Client: The target is GTP-dependent dephospho-CoA kinase from Halobacteriales: MGEVYTEADALLSAADPPIVAVGDIVTYHLIEADRRPDVALIDGQTKRSEIEDHVREAIDAGVFDREVEVVNAAAGLSAALLSATVSAVDAAADGESTVIVVDGEEDLATLPAIAAVPTGASVVYGQPDEGMVLVECDDAIKSTVSDLFDRMDGDTERLRDLLAG

The starting minibinder is: VSEAEANRRLRELVEAGREDPERYERLRREYRGTGFIQIKEDVREELGAEAGLPSSEILERLVRRLEAAQ

Predicted complex (target, then binder):
Amino acid sequence: MGEVYTEADALLSAADPPIVAVGDIVTYHLIEADRRPDVALIDGQTKRSEIEDHVREAIDAGVFDREVEVVNAAAGLSAALLSATVSAVDAAADGESTVIVVDGEEDLATLPAIAAVPTGASVVYGQPDEGMVLVECDDAIKSTVSDLFDRMDGDTERLRDLLAG
Amino acid sequence: VSEAEANRRLRELVEAGREDPERYERLRREYRGTGFIQIKEDVREELGAEAGLPSSEILERLVRRLEAAQ
Repeated sequence: MGEVYTEADALLSAADPPIVAVGDIVTYHLIEADRRPDVALIDGQTKRSEIEDHVREAIDAGVFDREVEVVNAAAGLSAALLSATVSAVDAAADGESTVIVVDGEEDLATLPAIAAVPTGASVVYGQPDEGMVLVECDDAIKSTVSDLFDRMDGDTERLRDLLAG
Repeated sequence: VSEAEANRRLRELVEAGREDPERYERLRREYRGTGFIQIKEDVREELGAEAGLPSSEILERLVRRLEAAQ
């Protein structure tokens, strides 16, 4: 889906706004490189690494314009996560940044984020032990993700409705 | 199910996912009507997604399958 970067500066040279960051590690590295993501999805766990503490400190210092809390179980997509993601992308179009604090796991949110952003936008997610993956969300990648939603179980009509909204 | 029950089930799934992969697997199948969207069972089987497989690895395998089909 995209090129893997080990350095945030190199990634940012290739990225186009809005930038959606999925994961604490990705979010941390972009903030440290002086480019706060327009949307960030992070883990709301109380037990935190040094990286997660820095991200929380940035949130508390008001780096993001909006903070939203949602629940999302592992390996899936809740309606709250989908709605918050769409709202955050809409807010980014108006120049407002959002951090979505996830009680649970946010990994699969990469997929609806790609679907929700405008064509040409960037979604960044972490690949453990490899680095950061930059997805430049062109029509081909967005179409690929849309086809993937047909391989999901649950209220996928609601998923598509929320993403279209 | 009611919105309150759906939220309770979702939170139970979150707890199970952190602590007990086998319990998580039983609950996600039981709670299919909760509105929680998950990867179809046949797709999970194709990915080799056993209990306890991290969500980041599931995403990676899913991405690799999509790229191979293109």

Consultant: All structures and binding effects here are inferred by computation, not observed.

Client: Binder Arg18 salt-bridges target Asp103, and binder Lys40 contacts target residues Asp150 to Asp153. With glutamate in place of Arg18 and valine in place of Lys40, is binding more or less avid?

Consultant: Far less avid, by prediction, and no reliable bound arrangement emerges. Glutamate plausibly repels target Asp103, though either mutation could be responsible.

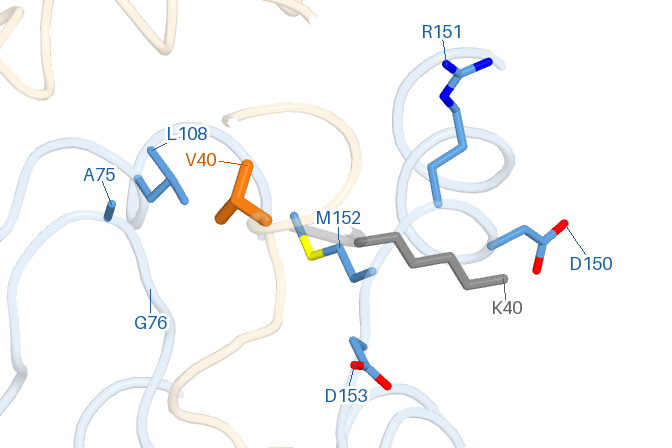
Valine in place of Lys40, overlaid on the earlier pose near target Arg151 and Asp153 (old side chain gray, new orange, target blue). These views use one predicted model apiece and draw its polar contacts as dashes; the discussion ignores those that don't recur across predictions.

Client: Is the binder improved by glutamine in place of Leu10, tyrosine in place of Arg11, tryptophan in place of Phe36 and serine in place of Lys40? The first two touch target Val71, and Phe36 lies against target Ala73, Gly76 and Leu77.

Consultant: It appears so in the predictions, making this the current lead. Gln10 hydrogen-bonds to the target's Ala73 backbone, and binder Ile39 gains a backbone bond with target Ala75. These may offset Arg11's lost salt bridge to target Asp103 and the fewer contacts of Trp36 and Ser40.

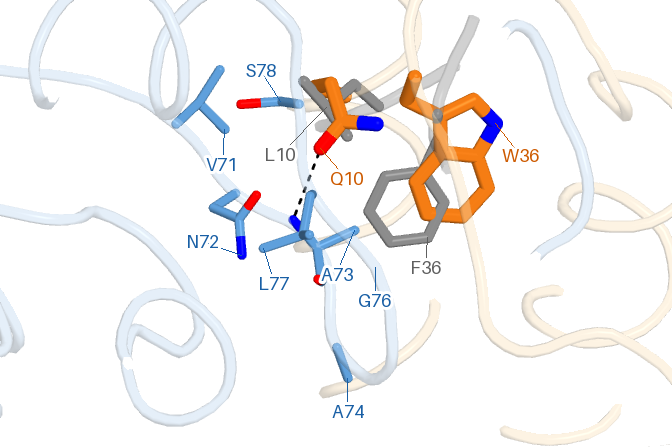
Tryptophan in place of Phe36 and glutamine in place of Leu10, near target Val71, Ala73 and Gly76.

Client: Would asparagine in place of Gly35, tyrosine in place of Arg44 and lysine in place of Leu59 bind less well? Only Leu59 makes substantial contact, with target Leu108, Thr110, Leu111 and Tyr125.

Consultant: Yes, much less well in the model. Lys59 salt-bridges target Asp107 but leaves both leucines, suggesting that charge suits this greasy patch poorly.

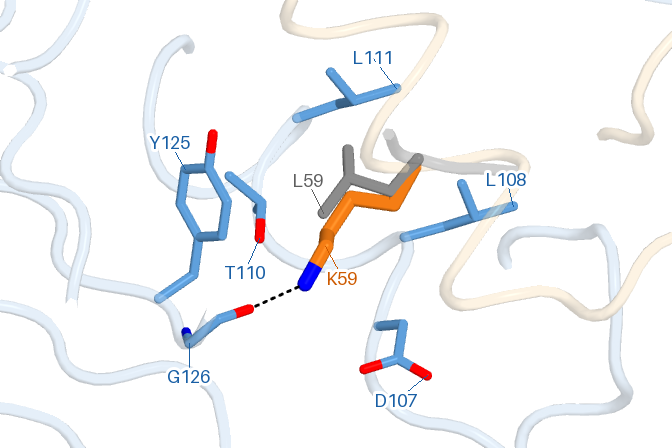
Lysine in place of Leu59, near target Asp107, Leu108 and Leu111.

Client: Are alanine in place of Gly33, leucine in place of Ile37, phenylalanine in place of Leu59 and tryptophan in place of Val63 worth keeping? Ile37 rests on target Met152 and Leu159, Val63 on target Met1.

Consultant: No, predicted binding declines. Trp63 reaches more of the target, including Ile114 and Val135, but binder Ser55 loses its hydrogen bonds to target Glu105. The added bulk may displace that helix.

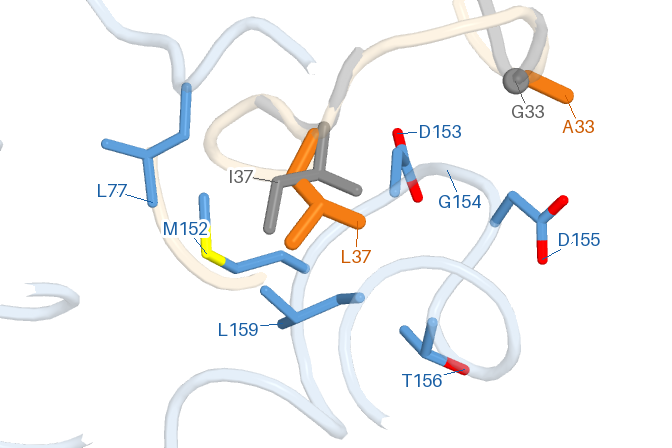
Leucine in place of Ile37 and alanine in place of Gly33, near target Met152, Gly154 and Leu159.

Client: Ile39 touches target Leu108, while Glu60 grazes target Gln127. Do leucine in place of Ile39 and arginine in place of Glu60 gain binding?

Consultant: Yes, a gain is predicted, and both carry forward. Leu39 keeps its backbone bond to target Ala75 but leaves Leu108, and Arg60 makes no lasting contact. The contacts don't explain the gain.

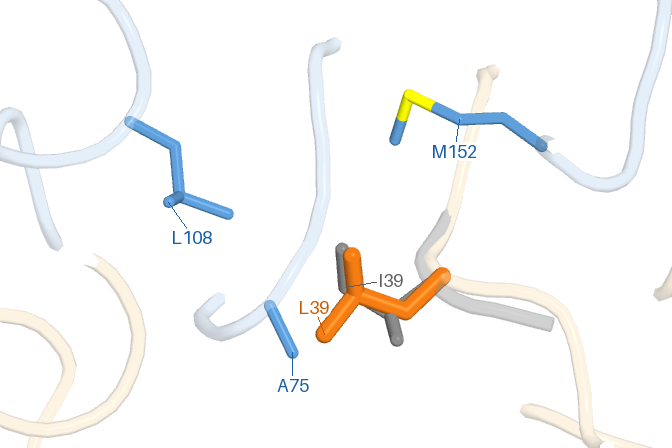
Leucine in place of Ile39, near target Ala75, Leu108 and Met152.

Client: Asn7 skims target Val71, and Ser55 sits against target Glu105 and Asp107. How avid is a mutant with aspartate in place of Asn7 and asparagine in place of Ser55?

Consultant: Far less avid than the current lead, as modelled. Asn55 bonds to the target's Ala75 backbone, but binder Leu39 stops doing so. That exchange, or the added negative charge, may be costly.

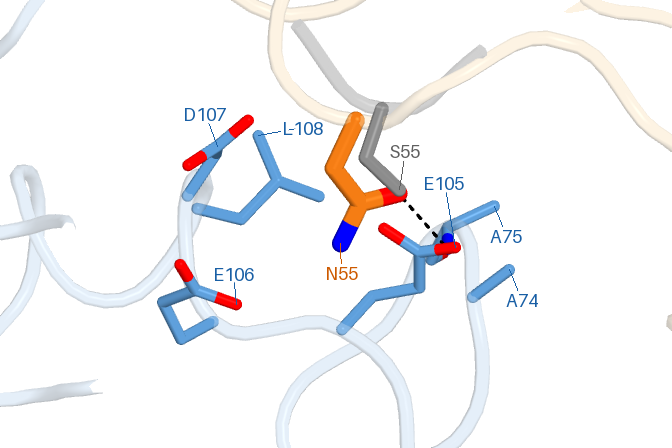
Asparagine in place of Ser55, near target Ala75, Glu105 and Asp107.

Client: Do leucine in place of Tyr11, methionine in place of Leu59, lysine in place of Arg64 and arginine in place of Glu67 help? On the target, Tyr11 touches Val71 and Asp103, Arg64 brushes Glu130, and Glu67 bonds to Met1's backbone.

Consultant: Apparently not; predicted binding worsens. Arg67 bonds to target Gly2 instead, and Met59 loses target Leu108 and Tyr125, perhaps fitting there less well than leucine.

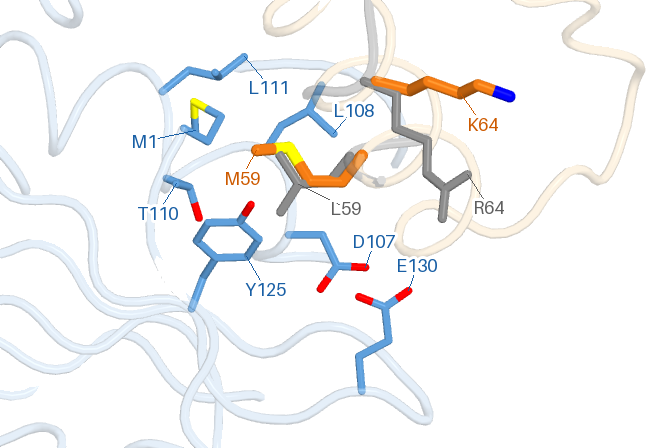
Methionine in place of Leu59 and lysine in place of Arg64, near target Leu111, Tyr125 and Glu130.

Client: Would leucine in place of Gln10, arginine in place of Tyr11, aspartate in place of Gln38 and lysine in place of Arg44 weaken binding? Gln10 and Gln38 bond to the backbone of target Ala73 and Asp153, respectively.

Consultant: Yes, greatly, by prediction. Leu10 cannot make glutamine's hydrogen bond, and Asp38 keeps its backbone bond but may repel target Asp153.

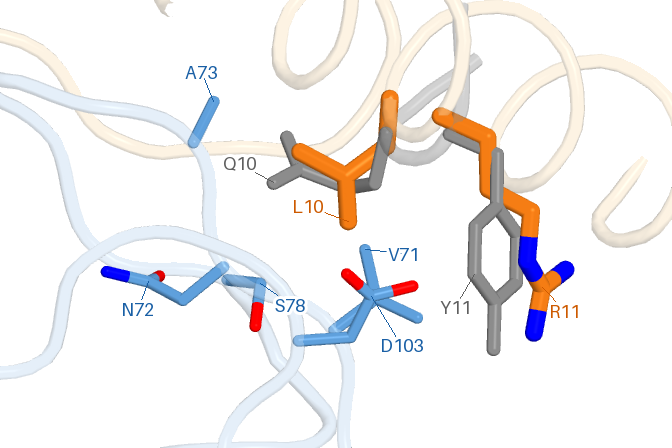
Leucine in place of Gln10 and arginine in place of Tyr11, near target Val71, Ala73 and Asp103.

Client: Should we keep phenylalanine in place of Tyr11, valine in place of Ile37, phenylalanine in place of Ser55 and isoleucine in place of Leu59? The last two old residues both touch target Asp107.

Consultant: No, computed binding falls sharply. Val37 retains its contacts, but Ile59 touches only target Leu108, and Phe55 puts a greasy ring against acidic Asp107. Both are plausible liabilities.

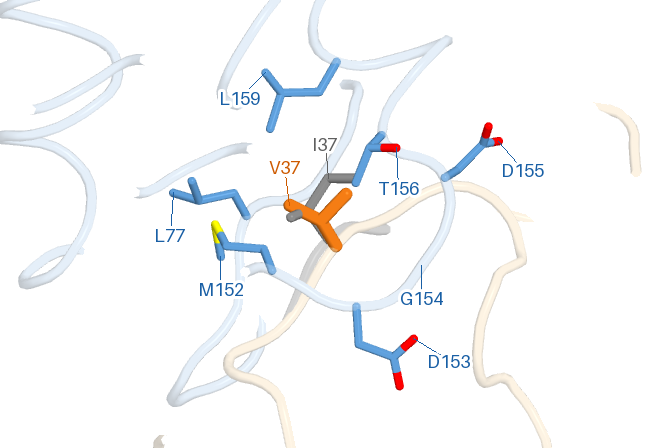
Valine in place of Ile37, near target Leu77, Met152 and Leu159.

Client: Ser40 bonds to target Arg151's backbone, and Asp42 salt-bridges its side chain. Is there a gain from leucine in place of Gln10, lysine in place of Ser40, glutamate in place of Asp42 and isoleucine in place of Val63?

Consultant: No, a large loss is predicted. Lys40 adds contacts, but Glu42 drops the salt bridge and Leu10 the bond to target Ala73, which may matter more.

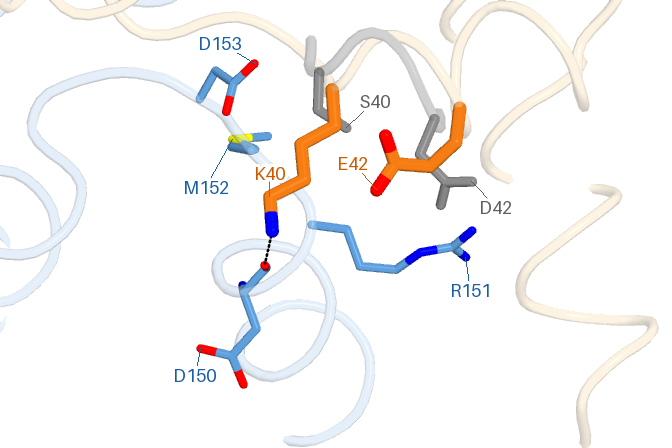
Lysine in place of Ser40 and glutamate in place of Asp42, near target Arg151 and Asp153.

Client: Gln10 touches target Val71 and Ser78, Ile37 target Gly154, and Ser56 target Pro128. Do asparagine in place of Gln10, valine in place of Ile37 and glycine in place of Ser56 raise or lower avidity?

Consultant: They lower it steeply in the model. The smaller residues lose target Ser78, Gly154 and Pro128, and glycine may also loosen its helix.

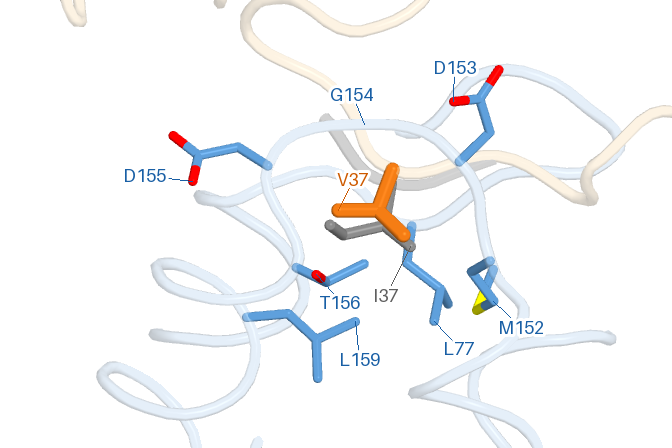
Valine in place of Ile37, near target Met152, Gly154 and Leu159.

Client: Leu13 rests on target Ala73, and Tyr24 bonds to target Ala74's backbone. Do asparagine in place of Leu13 and phenylalanine in place of Tyr24 improve things?

Consultant: No, the prediction is far worse, with no dependable bound structure. Phenylalanine lacks the hydroxyl for that bond, and asparagine is a polar substitute for a greasy contact; either could explain it.

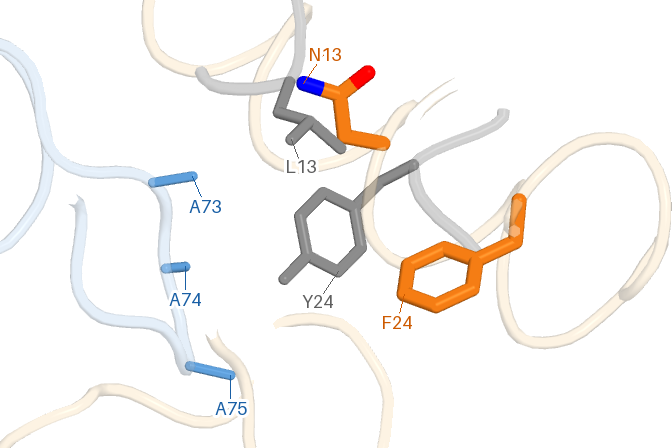
Asparagine in place of Leu13 and phenylalanine in place of Tyr24, near target Ala73 and Ala74.

Client: Would glutamate in place of Ile37, by target Met152 and Leu159, and leucine in place of Val63, by target Met1, bind less well?

Consultant: Yes, a much weaker interaction is expected. Leu63 adds target Tyr125 and Glu37 bonds to target Asp155's backbone, but a negative charge probably sits badly among greasy and acidic neighbors.

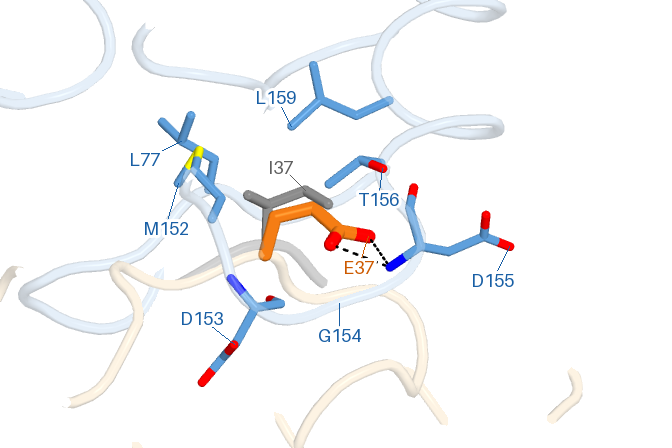
Glutamate in place of Ile37, near target Met152, Asp155 and Leu159.

Client: Are alanine in place of Glu3, histidine in place of Tyr11, glutamate in place of Arg44 and arginine in place of Gln70 worth adopting? Apart from Tyr11, these hardly touch the target.

Consultant: No, modelled binding drops heavily. His11 loses target Asp103, and binder Leu39 loses its bond to target Ala75. Which mutation is responsible is unclear.

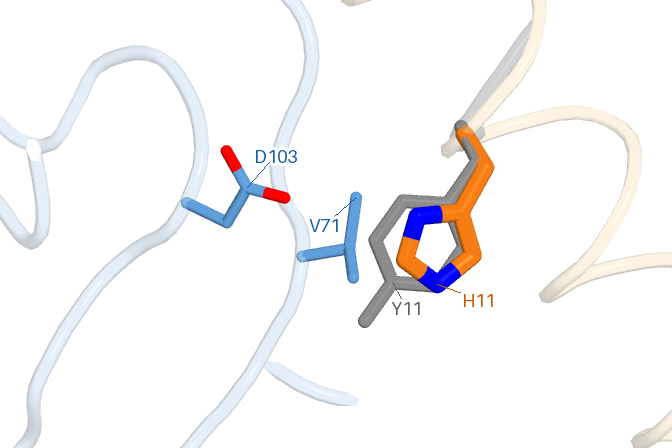
Histidine in place of Tyr11, near target Val71 and Asp103.

Client: Do valine in place of Tyr11, isoleucine in place of Leu47 and asparagine in place of Ser55 make a gain-of-binding mutant? Leu47 has no regular target contact, and Ser55 adjoins target Glu105 and Asp107.

Consultant: Yes, by prediction, and it becomes the current lead. Val11 keeps only target Val71. Asn55 touches target Ala74 and bonds to Ala75's backbone, this time without displacing binder Leu39's bond. That may help, and it casts suspicion on Asp7 in the earlier Asn55 mutant.

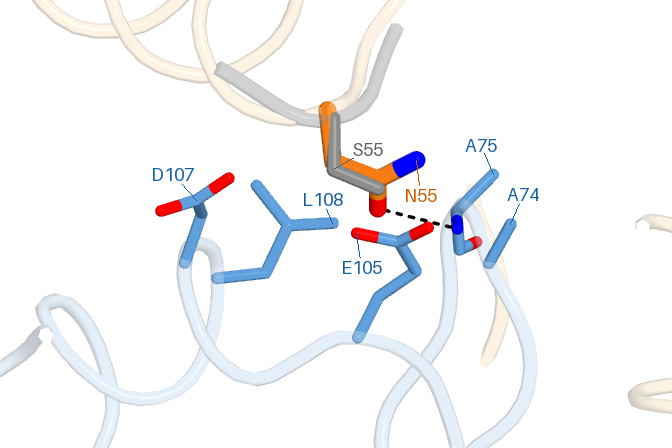
Asparagine in place of Ser55, near target Ala74, Ala75 and Asp107.

Client: Tyr24 and Glu67 bond to the backbone of target Ala74 and Met1, respectively. How does avidity change with methionine in place of Tyr24 and lysine in place of Glu67?

Consultant: It is predicted to fall a long way. Both hydrogen bonds vanish, a likely cause, and Met24 only skims the target.

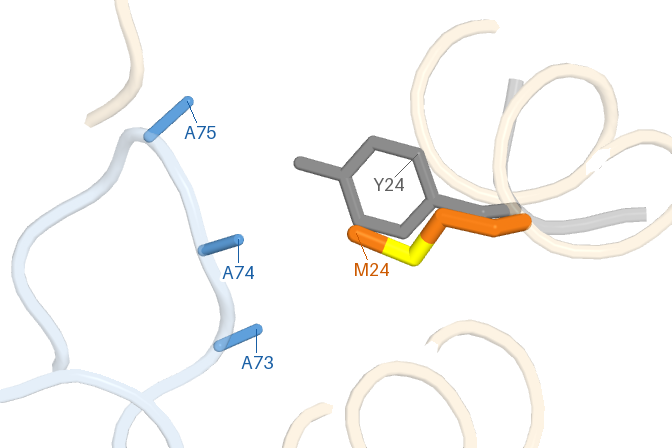
Methionine in place of Tyr24, near target Ala73 and Ala74.

Client: Is the binder improved by proline in place of Asn55, which bonds to target Ala75, and valine in place of Leu66, which touches target Met1, Thr144 and Leu148?

Consultant: It appears not; computed binding worsens greatly. Proline cannot donate that hydrogen bond, and the shorter Val66 reaches only Thr144. Both probably hurt.

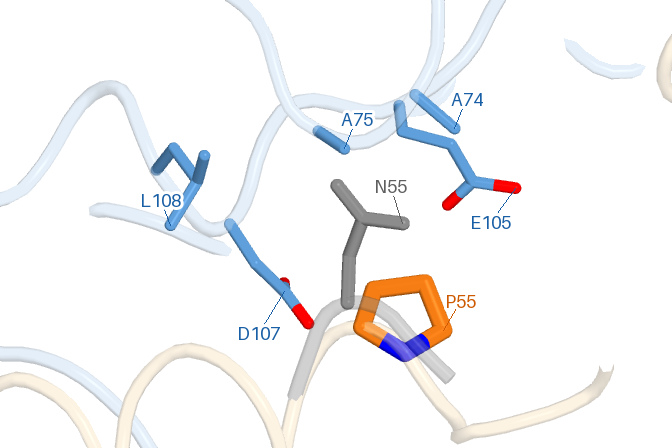
Proline in place of Asn55, near target Ala75, Glu105 and Asp107.

Client: Arg32 and Glu46 salt-bridge target Asp153 and Arg151, respectively. Would glutamine in place of Arg32 and aspartate in place of Glu46 bind less well?

Consultant: No, better in the model, so both stay. Gln32 largely releases target Asp153, which gains hydrogen bonds from binder Gly33 and Gln38. Binder Asp42 and Asp46 both pair with target Arg151. Together these may outweigh the lost bridge.

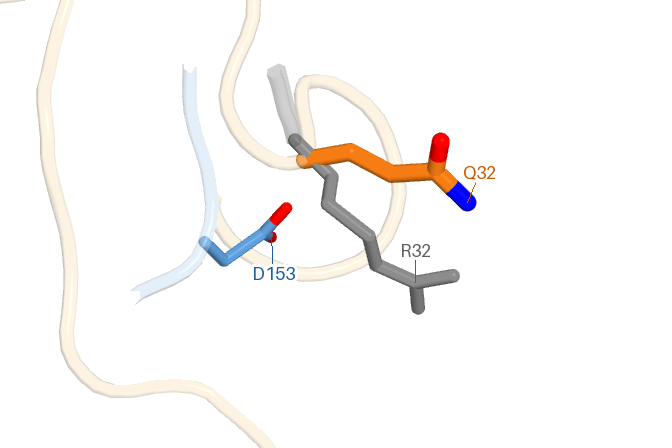
Glutamine in place of Arg32, near target Asp153.

Client: Are valine in place of Gly33, arginine in place of Asp42 and isoleucine in place of Arg65 worth keeping? The first two engage target Asp153 and Arg151; Arg65 makes no steady contact.

Consultant: No, predicted binding declines severely. Val33 touches target Gly154 but loses the bond to Asp153, and Arg42 replaces a salt bridge with likely repulsion from target Arg151.

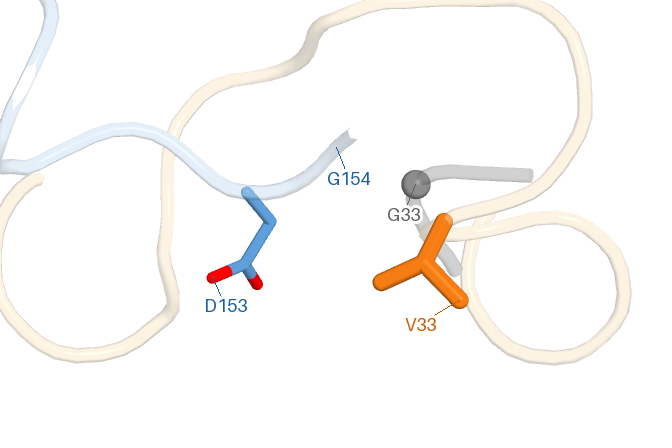
Valine in place of Gly33, near target Asp153 and Gly154.

Client: Which design is best overall?

Consultant: The mutant that introduces Gln32 and Asp46, predicted to bind far better than the start: VSEAEANRRQVELVEAGREDPERYERLRREYQGTGWIQLSEDVREDIGAEAGLPNSEILRRLVRRLEAAQ

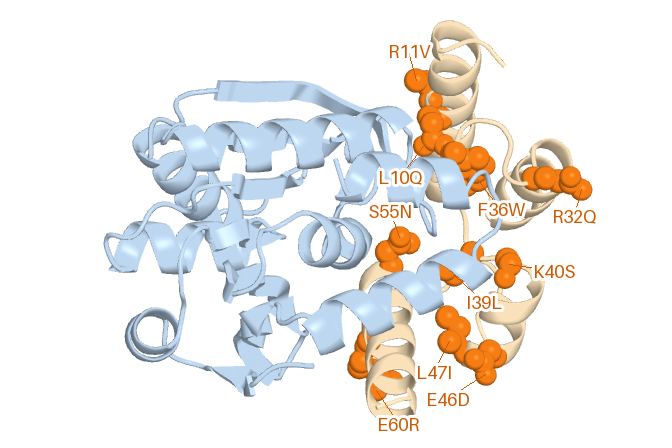
The final complex, target pale blue and binder pale orange, with side chains changed from the start as orange spheres.

Client: What does this target want from a binder?

Consultant: Since mutations come in groups, single positions remain inferences. The predictions favor hydrogen bonds to the target's backbone from Ala73 to Leu77, supplied by the binder's Gln10, Tyr24 and Asn55 side chains and its Ile37 and Leu39 backbone. They favor greasy binder residues at Leu13, Ile37, Leu59 and Leu66, against target Ala73, Leu159, Leu111 and Leu148, respectively. They also favor binder Arg18 opposite target Asp103, aspartates at binder positions 42 and 46 opposite target Arg151, and binder Gly33 beside target Asp153.

They disfavor reversing those charge pairs, charging binder positions 37 or 59, removing Tyr24's hydroxyl, and adding bulk merely to touch more of the target.